How do you hold on to a protein surface where grease and charge sit side by side? Our target is the sulfur carrier subunit of molybdopterin synthase from Solimonas. The site offers a tryptophan, several leucines and a tail containing prolines, interspersed with arginines, acidic residues and exposed backbone. A binder has to cover the nonpolar parts while compensating the polar groups for any water they lose.

We begin with a minibinder of 68 residues. All the structures and binding outcomes here come from computation, and none has been measured.

Here is the target: MQITFEFWGALRRAAGGDERTLALPAGAGSIGDALEALADAIPALGEYLETTAVAQGDRLLLRTEELEDGMRLALLPPVAGG

And here is the starting binder: QKKDREEFEFEADLGEGVDEEEVFEIFDKLKKVVESTAENDPDKLVTFNFIEDKKTRKYRAHVILEKQ

Computed backbone of the complex, before any changes:
Amino acid sequence: MQITFEFWGALRRAAGGDERTLALPAGAGSIGDALEALADAIPALGEYLETTAVAQGDRLLLRTEELEDGMRLALLPPVAGG
Amino acid sequence: QKKDREEFEFEADLGEGVDEEEVFEIFDKLKKVVESTAENDPDKLVTFNFIEDKKTRKYRAHVILEKQ
Repeated sequence: MQITFEFWGALRRAAGGDERTLALPAGAGSIGDALEALADAIPALGEYLETTAVAQGDRLLLRTEELEDGMRLALLPPVAGG
Repeated sequence: QKKDREEFEFEADLGEGVDEEEVFEIFDKLKKVVESTAENDPDKLVTFNFIEDKKTRKYRAHVILEKQ
């Protein structure tokens, strides 16, 4: 299963780029599982992801929602300066 | 019986040397996804509160997302 994460705001600097595609285990089932895999791959993101909103296109997703192969997930963190 | 619920606080103080364009890009995207989710996902309840204080240049958004 492959998932693409789009990094917004401070996440771009923490991740070192605008996006990252990860190959996830076949057993990964939820958006939350995808975020855990992302934090494992890029530990600098770990502190941001607990407060980051996740969107697919123009739809907000809950961490409990089902992950699907080929999803593109926009990650919207707390903005800087706060 | 528990609802799936997530809550997000987004806060910016533009007087603190932040990138204003980056801040407004995030707020604009948040407004768009909140509106679209409320319109197109009947199983989700989305609450969005945006507070702008132009005098102090402080901006806050509070988003609550629930699924029934």

At each step we compare a variant with the best design so far, which I'll call the parent sequence.

The first step is R5→F + V33→K. Binder R5, on the first strand, only grazes target L62, while V33, on the helix, rests against target D58 and L60. The predicted effect is that binding gets weaker, so the parent sequence stays. F5 still hardly reaches the target. K33 spreads over target A55, L60 and L76, pairs with D58 and hydrogen bonds to the G57 backbone, but binder K29 loses those same polar links. The lysines may be competing for partners, though we can't separate the two changes.

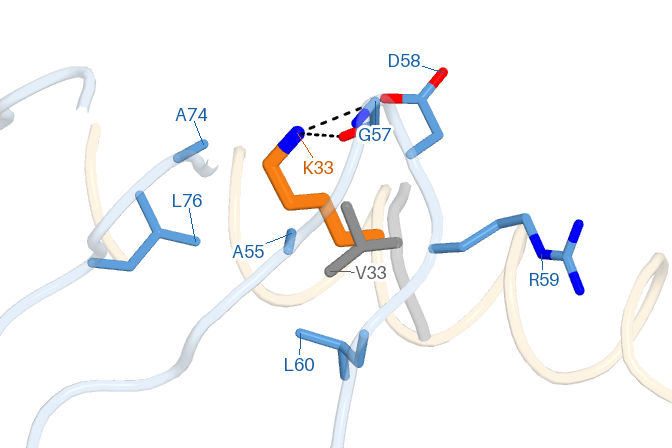
V33→K, with the old side chain in gray, the new one in orange, and target residues including G57, D58, L60 and L76 in blue. Throughout, dashed lines are the polar contacts of just the one model drawn; a bond that most other predictions lack is treated as absent in the text.

Next comes K67→R, on the third strand, where the lysine lies against target L62. Predicted binding is on par with that of the parent sequence, and we keep the lysine. The arginine holds on to L62 and adds a hydrogen bond to target T64, which may be worth little more than the bonds to water it replaces.

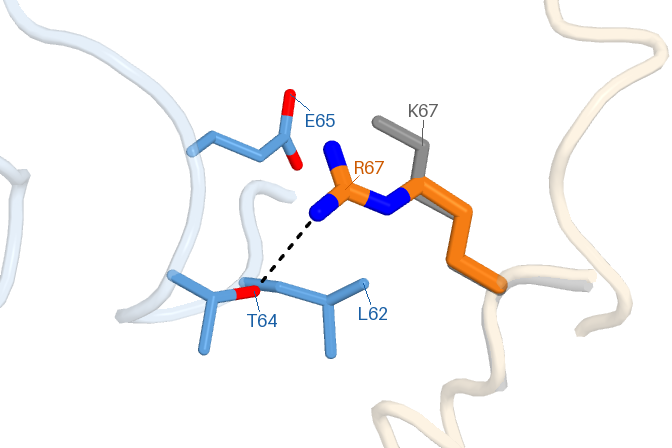
K67→R beside target L62, T64 and E65.

E16→Q removes a charge from a binder loop that has no steady contact with the target. For binding, the change is computed to be inconsequential, and it isn't carried forward. The glutamine finds no steady partner either, so there is probably little here to gain or lose.

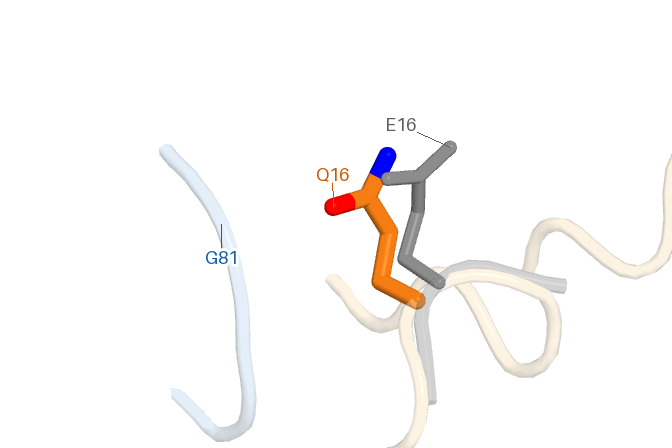
E16→Q, shown with target G81.

Now take D41→A. This loop aspartate leans on target R59 and forms a salt bridge with it. The prediction classes the variant as affinity-neutral, so D41 stays. Alanine still touches R59 without pairing with its charge, and binder F8 picks up target L76, P77 and P78 as binder F10 lets go of P77. Either the bridge is worth little or the repacking makes up for it.

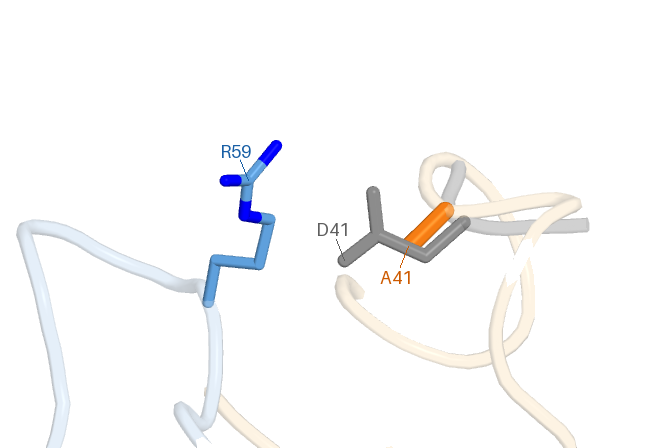
D41→A next to target R59.

D4→G removes a side chain from the loop near the binder's amino terminus, where the aspartate touches target L62 and T64 and hydrogen bonds to the latter. With glycine introduced, predicted affinity rises, and this becomes the parent sequence. G4 only brushes L62. Binder F10 gains target L76, but it also did so with K67→R, to no benefit, so the contacts don't explain the result. Perhaps a more flexible loop lets the adjoining strand settle.

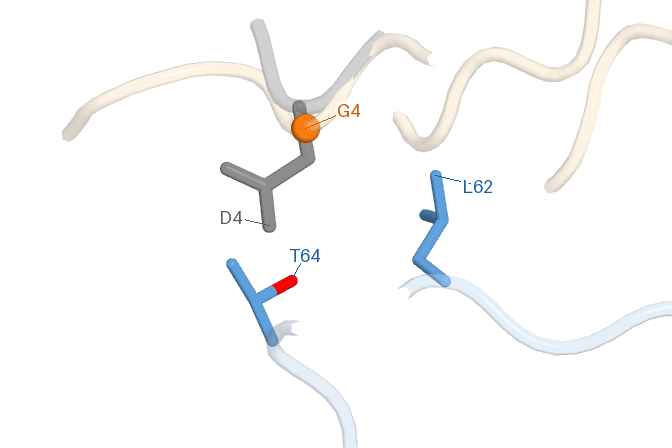
D4→G near target L62 and T64.

On the helix, L30→S replaces a leucine that sits against target L76. Here the predicted call is that binding is down, and we keep the leucine. Serine scarcely reaches L76. Binder V33 gains some contacts, but binder I26 loses target P77 and binder L65 loses target L61. A small polar side chain probably leaves this nonpolar region underfilled, and it may also support the helix less well.

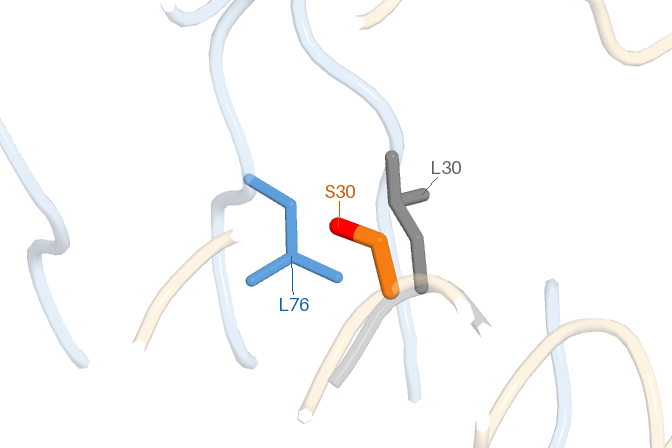
L30→S opposite target L76.

F8→Y adds a hydroxyl to a ring on the first strand that covers target T51, T52 and A53. Binding is expected to get neither stronger nor weaker, so phenylalanine remains. The tyrosine keeps T52 and A53, gives up T51 and makes no new hydrogen bond. It seems the ring does the work and the hydroxyl is simply tolerated.

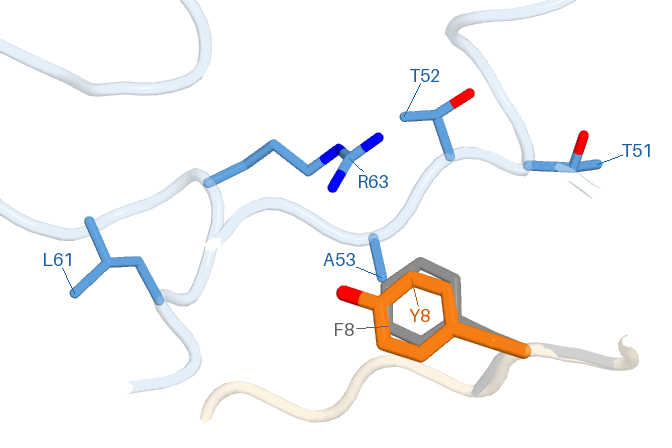
F8→Y with target T51, T52, A53, L61 and R63.

E22→Q neutralizes a helix glutamate that touches target G9 and forms salt bridges with R12 and R13. Modelled binding is level with the parent sequence, and the change is set aside. Glutamine keeps the G9 contact and loses both bridges, with some packing shifts elsewhere. A plausible reading is that this glutamate's attraction to the arginines roughly cancels the cost of ordering it and stripping away its water.

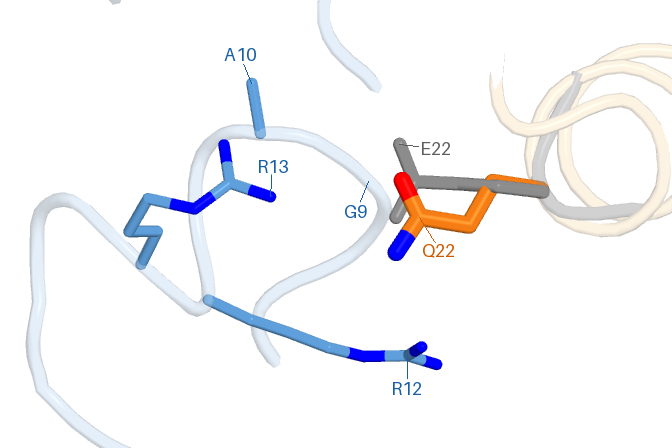
E22→Q facing target G9, A10, R12 and R13.

Back on the first strand we have F10→Y, where the phenylalanine lies on target L76 and P77. The change is predicted to be beneficial for binding, and it joins G4 in the parent sequence. Tyrosine rests on target P77 and P78 and hydrogen bonds to the L76 backbone. Satisfying a backbone group beside a nonpolar patch can be valuable, and here it apparently outweighs some losses, including the bridge from binder E22 to target R12.

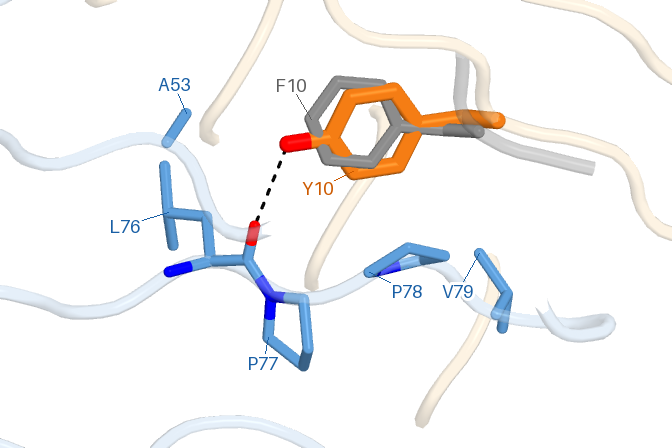
F10→Y among target A53, L76, P77, P78 and V79.

The next step is E22→D + K67→R. At this point binder E22 touches target G9 and bridges only to R13, while K67 just skims target L62. The pair is predicted to be affinity-enhancing, and both changes are carried forward. D22 keeps G9 and bridges to both R12 and R13. Binder D19 also pairs with R13, and binder I26 regains target W8. R67 makes only glancing contact with target L62 and E65. I suspect the shorter acid fits the arginines better, since K67→R made no difference earlier, but that was in another parent sequence, and we haven't seen D22 alone.

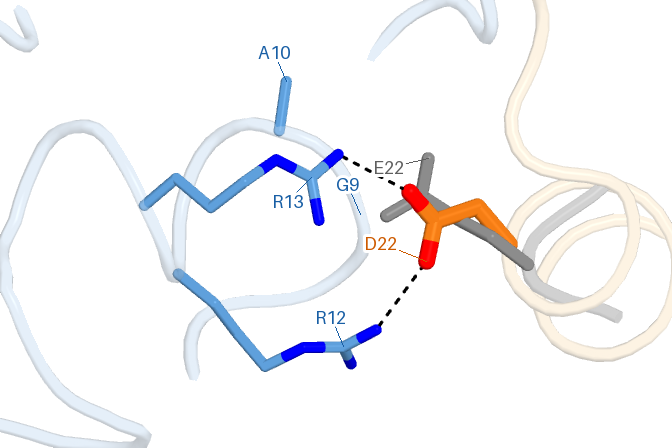
E22→D with target G9, A10, R12 and R13.

L30→M + T37→V alters two helix positions. Binder L30 now only grazes target L76, and T37 hydrogen bonds to the backbone of target L60. With these changes, computed affinity falls, and neither is kept. Methionine reaches target A53 and L76, and valine lies against L60 but has no hydroxyl to offer its backbone. The bridge from binder D19 to target R13 goes too. The lost polar links may outweigh the added packing, although either change could be responsible.

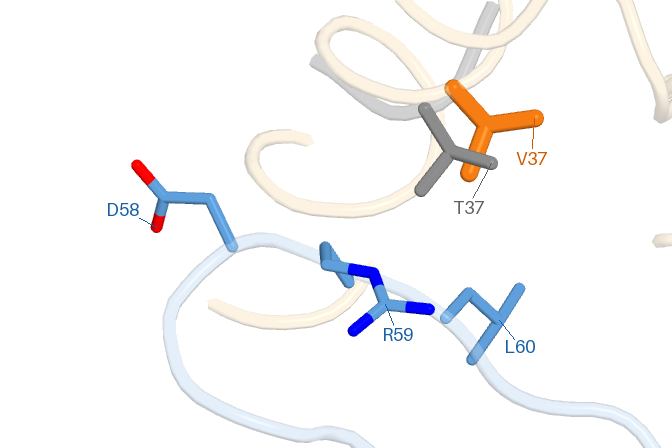
T37→V alongside target D58, R59 and L60.

Consider I26→F. This helix isoleucine nestles among target W8, P77 and V79. The prediction is that binding goes down, so isoleucine stays. The ring keeps W8 and P77 and trades V79 for L76 and A80. Meanwhile binder D19 and D22 both lose their bridges to target R13, and D22 leaves G9. The extra bulk probably displaces the acidic start of the helix.

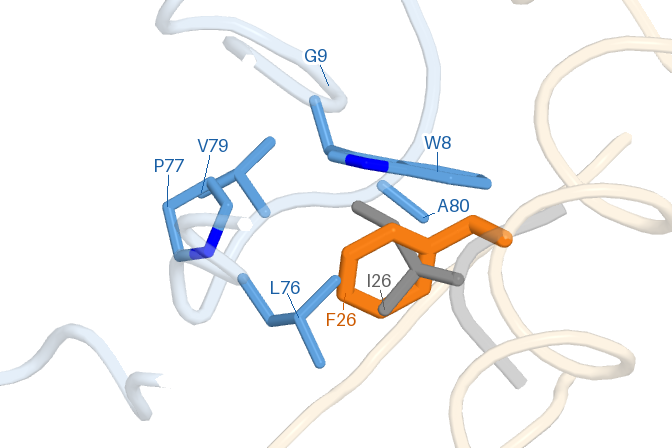
I26→F amid target W8, L76, P77, V79 and A80.

I26→L puts an isomer in the same place, again replacing the side chain that meets target W8, P77 and V79. Binding is predicted to get much weaker, and the parent sequence stands. Leucine touches L76 and V79 but misses W8 and P77. Binder D19, D22 and V23 lose their contacts with target R13, G9 and V79, respectively. Taken with the phenylalanine, this suggests that the position depends on isoleucine's shape, with its branch close to the backbone, as well as on its greasiness.

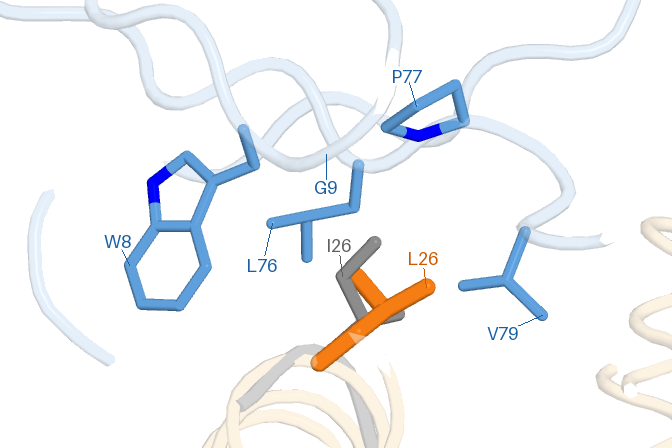
I26→L amid target W8, G9, L76, P77 and V79.

Y10→W enlarges the strand residue that covers target L76, P77 and P78 and hydrogen bonds to the L76 backbone. Predicted binding is worse than that of the parent sequence, so we keep tyrosine. Tryptophan hydrogen bonds to the backbone of both L76 and P77, but its packing shifts to target A53 and P78. Hydrogen bonding alone is apparently not enough. Of the three rings tried here, tyrosine may best combine that bond with a close fit.

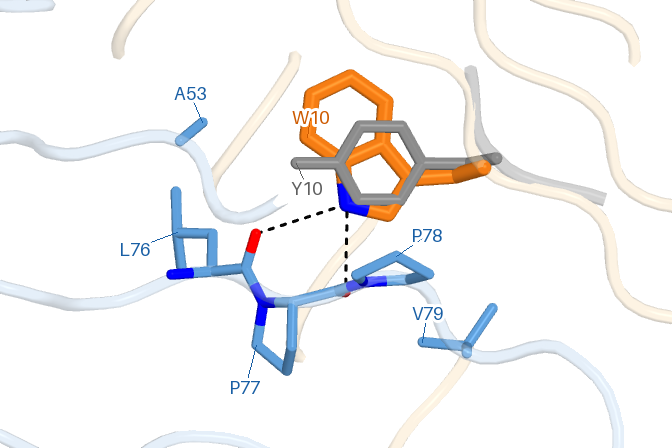
Y10→W with target A53, L76, P77, P78 and V79.

E6→K + F8→R puts two positive charges on the first strand. Binder E6 lies against target L62 and R63, engaging both the charge and the backbone of R63, while F8 covers target T51, T52 and A53. The pair is predicted to be very harmful to binding and is dropped. K6 retains only a faint touch on L62, and R8 leaves the ring's old patch to sit beside the like charge of R63. Lost polar links, lost packing and repulsion could all contribute, and we can't apportion the damage.

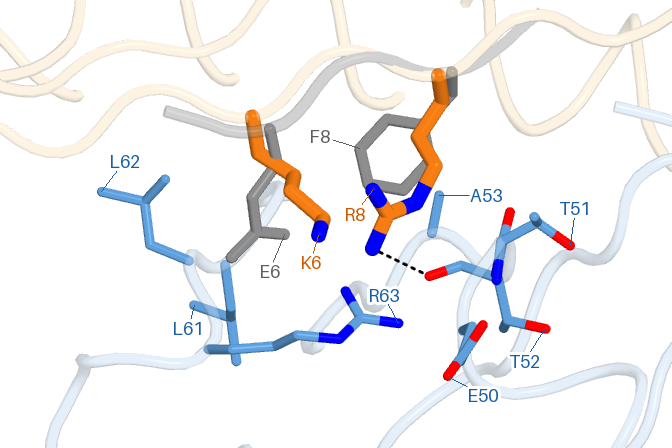
E6→K + F8→R near target T51, T52, A53, L62 and R63.

Now V34→A + S36→L, on the helix. Binder V34 has only slight contact with target L60, while S36 sits against target D58 and hydrogen bonds to its backbone. The variant is modelled as strongly affinity-reducing, so the parent sequence is unchanged. A34 remains marginal, and L36 touches D58 without the hydrogen bond. Binder D19 again loses target R13. Losing the serine hydroxyl is a plausible cause, but the smaller residue at 34 might also loosen the binder's own core.

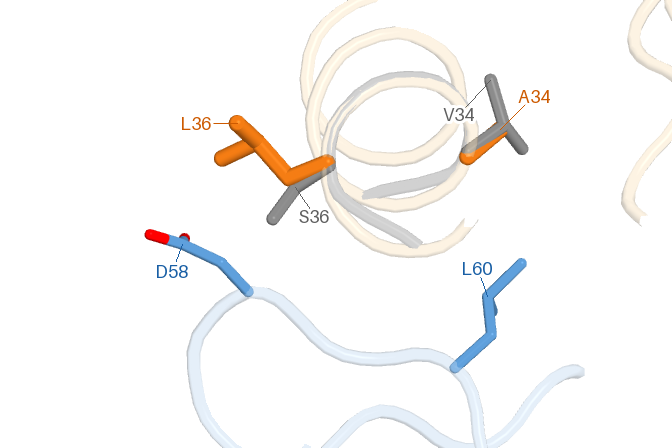
V34→A + S36→L beside target D58 and L60.

E6→F changes, on its own, the glutamate that touches target L62 and holds R63 by both side chain and backbone. The computed call is that binding is sharply down, and glutamate stays. The ring contacts target T52, A53 and R63 but makes neither polar link. Binder F8 spreads onto target L76, P77 and P78, while binder Y10 loses P77 and its bond to L76, and D19 loses its bridge. Since both variants lacking E6 fare so poorly, I infer that it helps hold this strand in position.

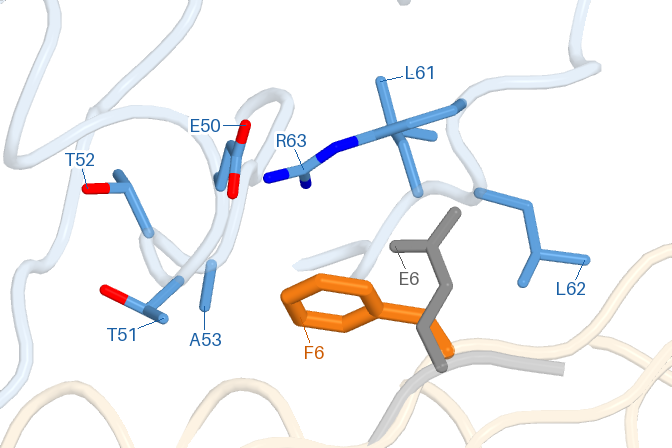
E6→F near target T52, A53, L62 and R63.

The best design overall therefore carries D4→G + F10→Y + E22→D + K67→R. It is predicted to bind far better than the starting binder, and its interface is modelled with confidence.

Here is its sequence: QKKGREEFEYEADLGEGVDEEDVFEIFDKLKKVVESTAENDPDKLVTFNFIEDKKTRKYRAHVILERQ

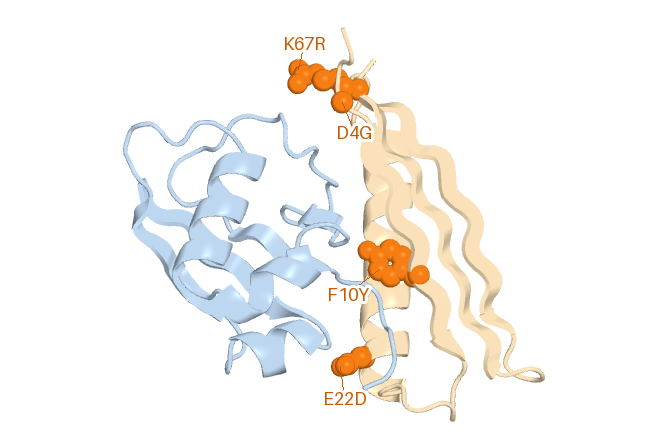
The final complex, with the target in pale blue, the binder in pale orange and the side chains that differ from the start as orange spheres.

So what does this target want? Along the binder's first strand, the predictions favor glutamate at 6 for target R63, phenylalanine or tyrosine at 8 over target T52 and A53, and tyrosine at 10 to cover the prolines and bond to the L76 backbone. Just ahead of that strand they prefer glycine to aspartate at 4, for reasons that remain unclear.

On the helix, they favor isoleucine at 26 against target W8, P77 and V79, and leucine over serine at 30. The preferred design presents acids at 19, 22 and 25 to target R12 and R13, lysine at 29 to D58, and small hydroxyl side chains at 36 and 37 to the backbone of D58 and L60. Binder V33 and L65 add nonpolar cover around target L60. The evidence for this group is softer, resting largely on modelled contacts and paired changes.

The predictions argue against reshaping position 26, enlarging 10 or replacing the acid at 6. More tentatively, they discourage positive charge near target R63, a second lysine beside binder K29, and nonpolar replacements for those hydroxyls. An individual salt bridge can be dispensable, as at binder 41, and extra contacts need not help. What the predictions favor most is a side chain that fits its own patch while leaving its neighbors' polar links in place.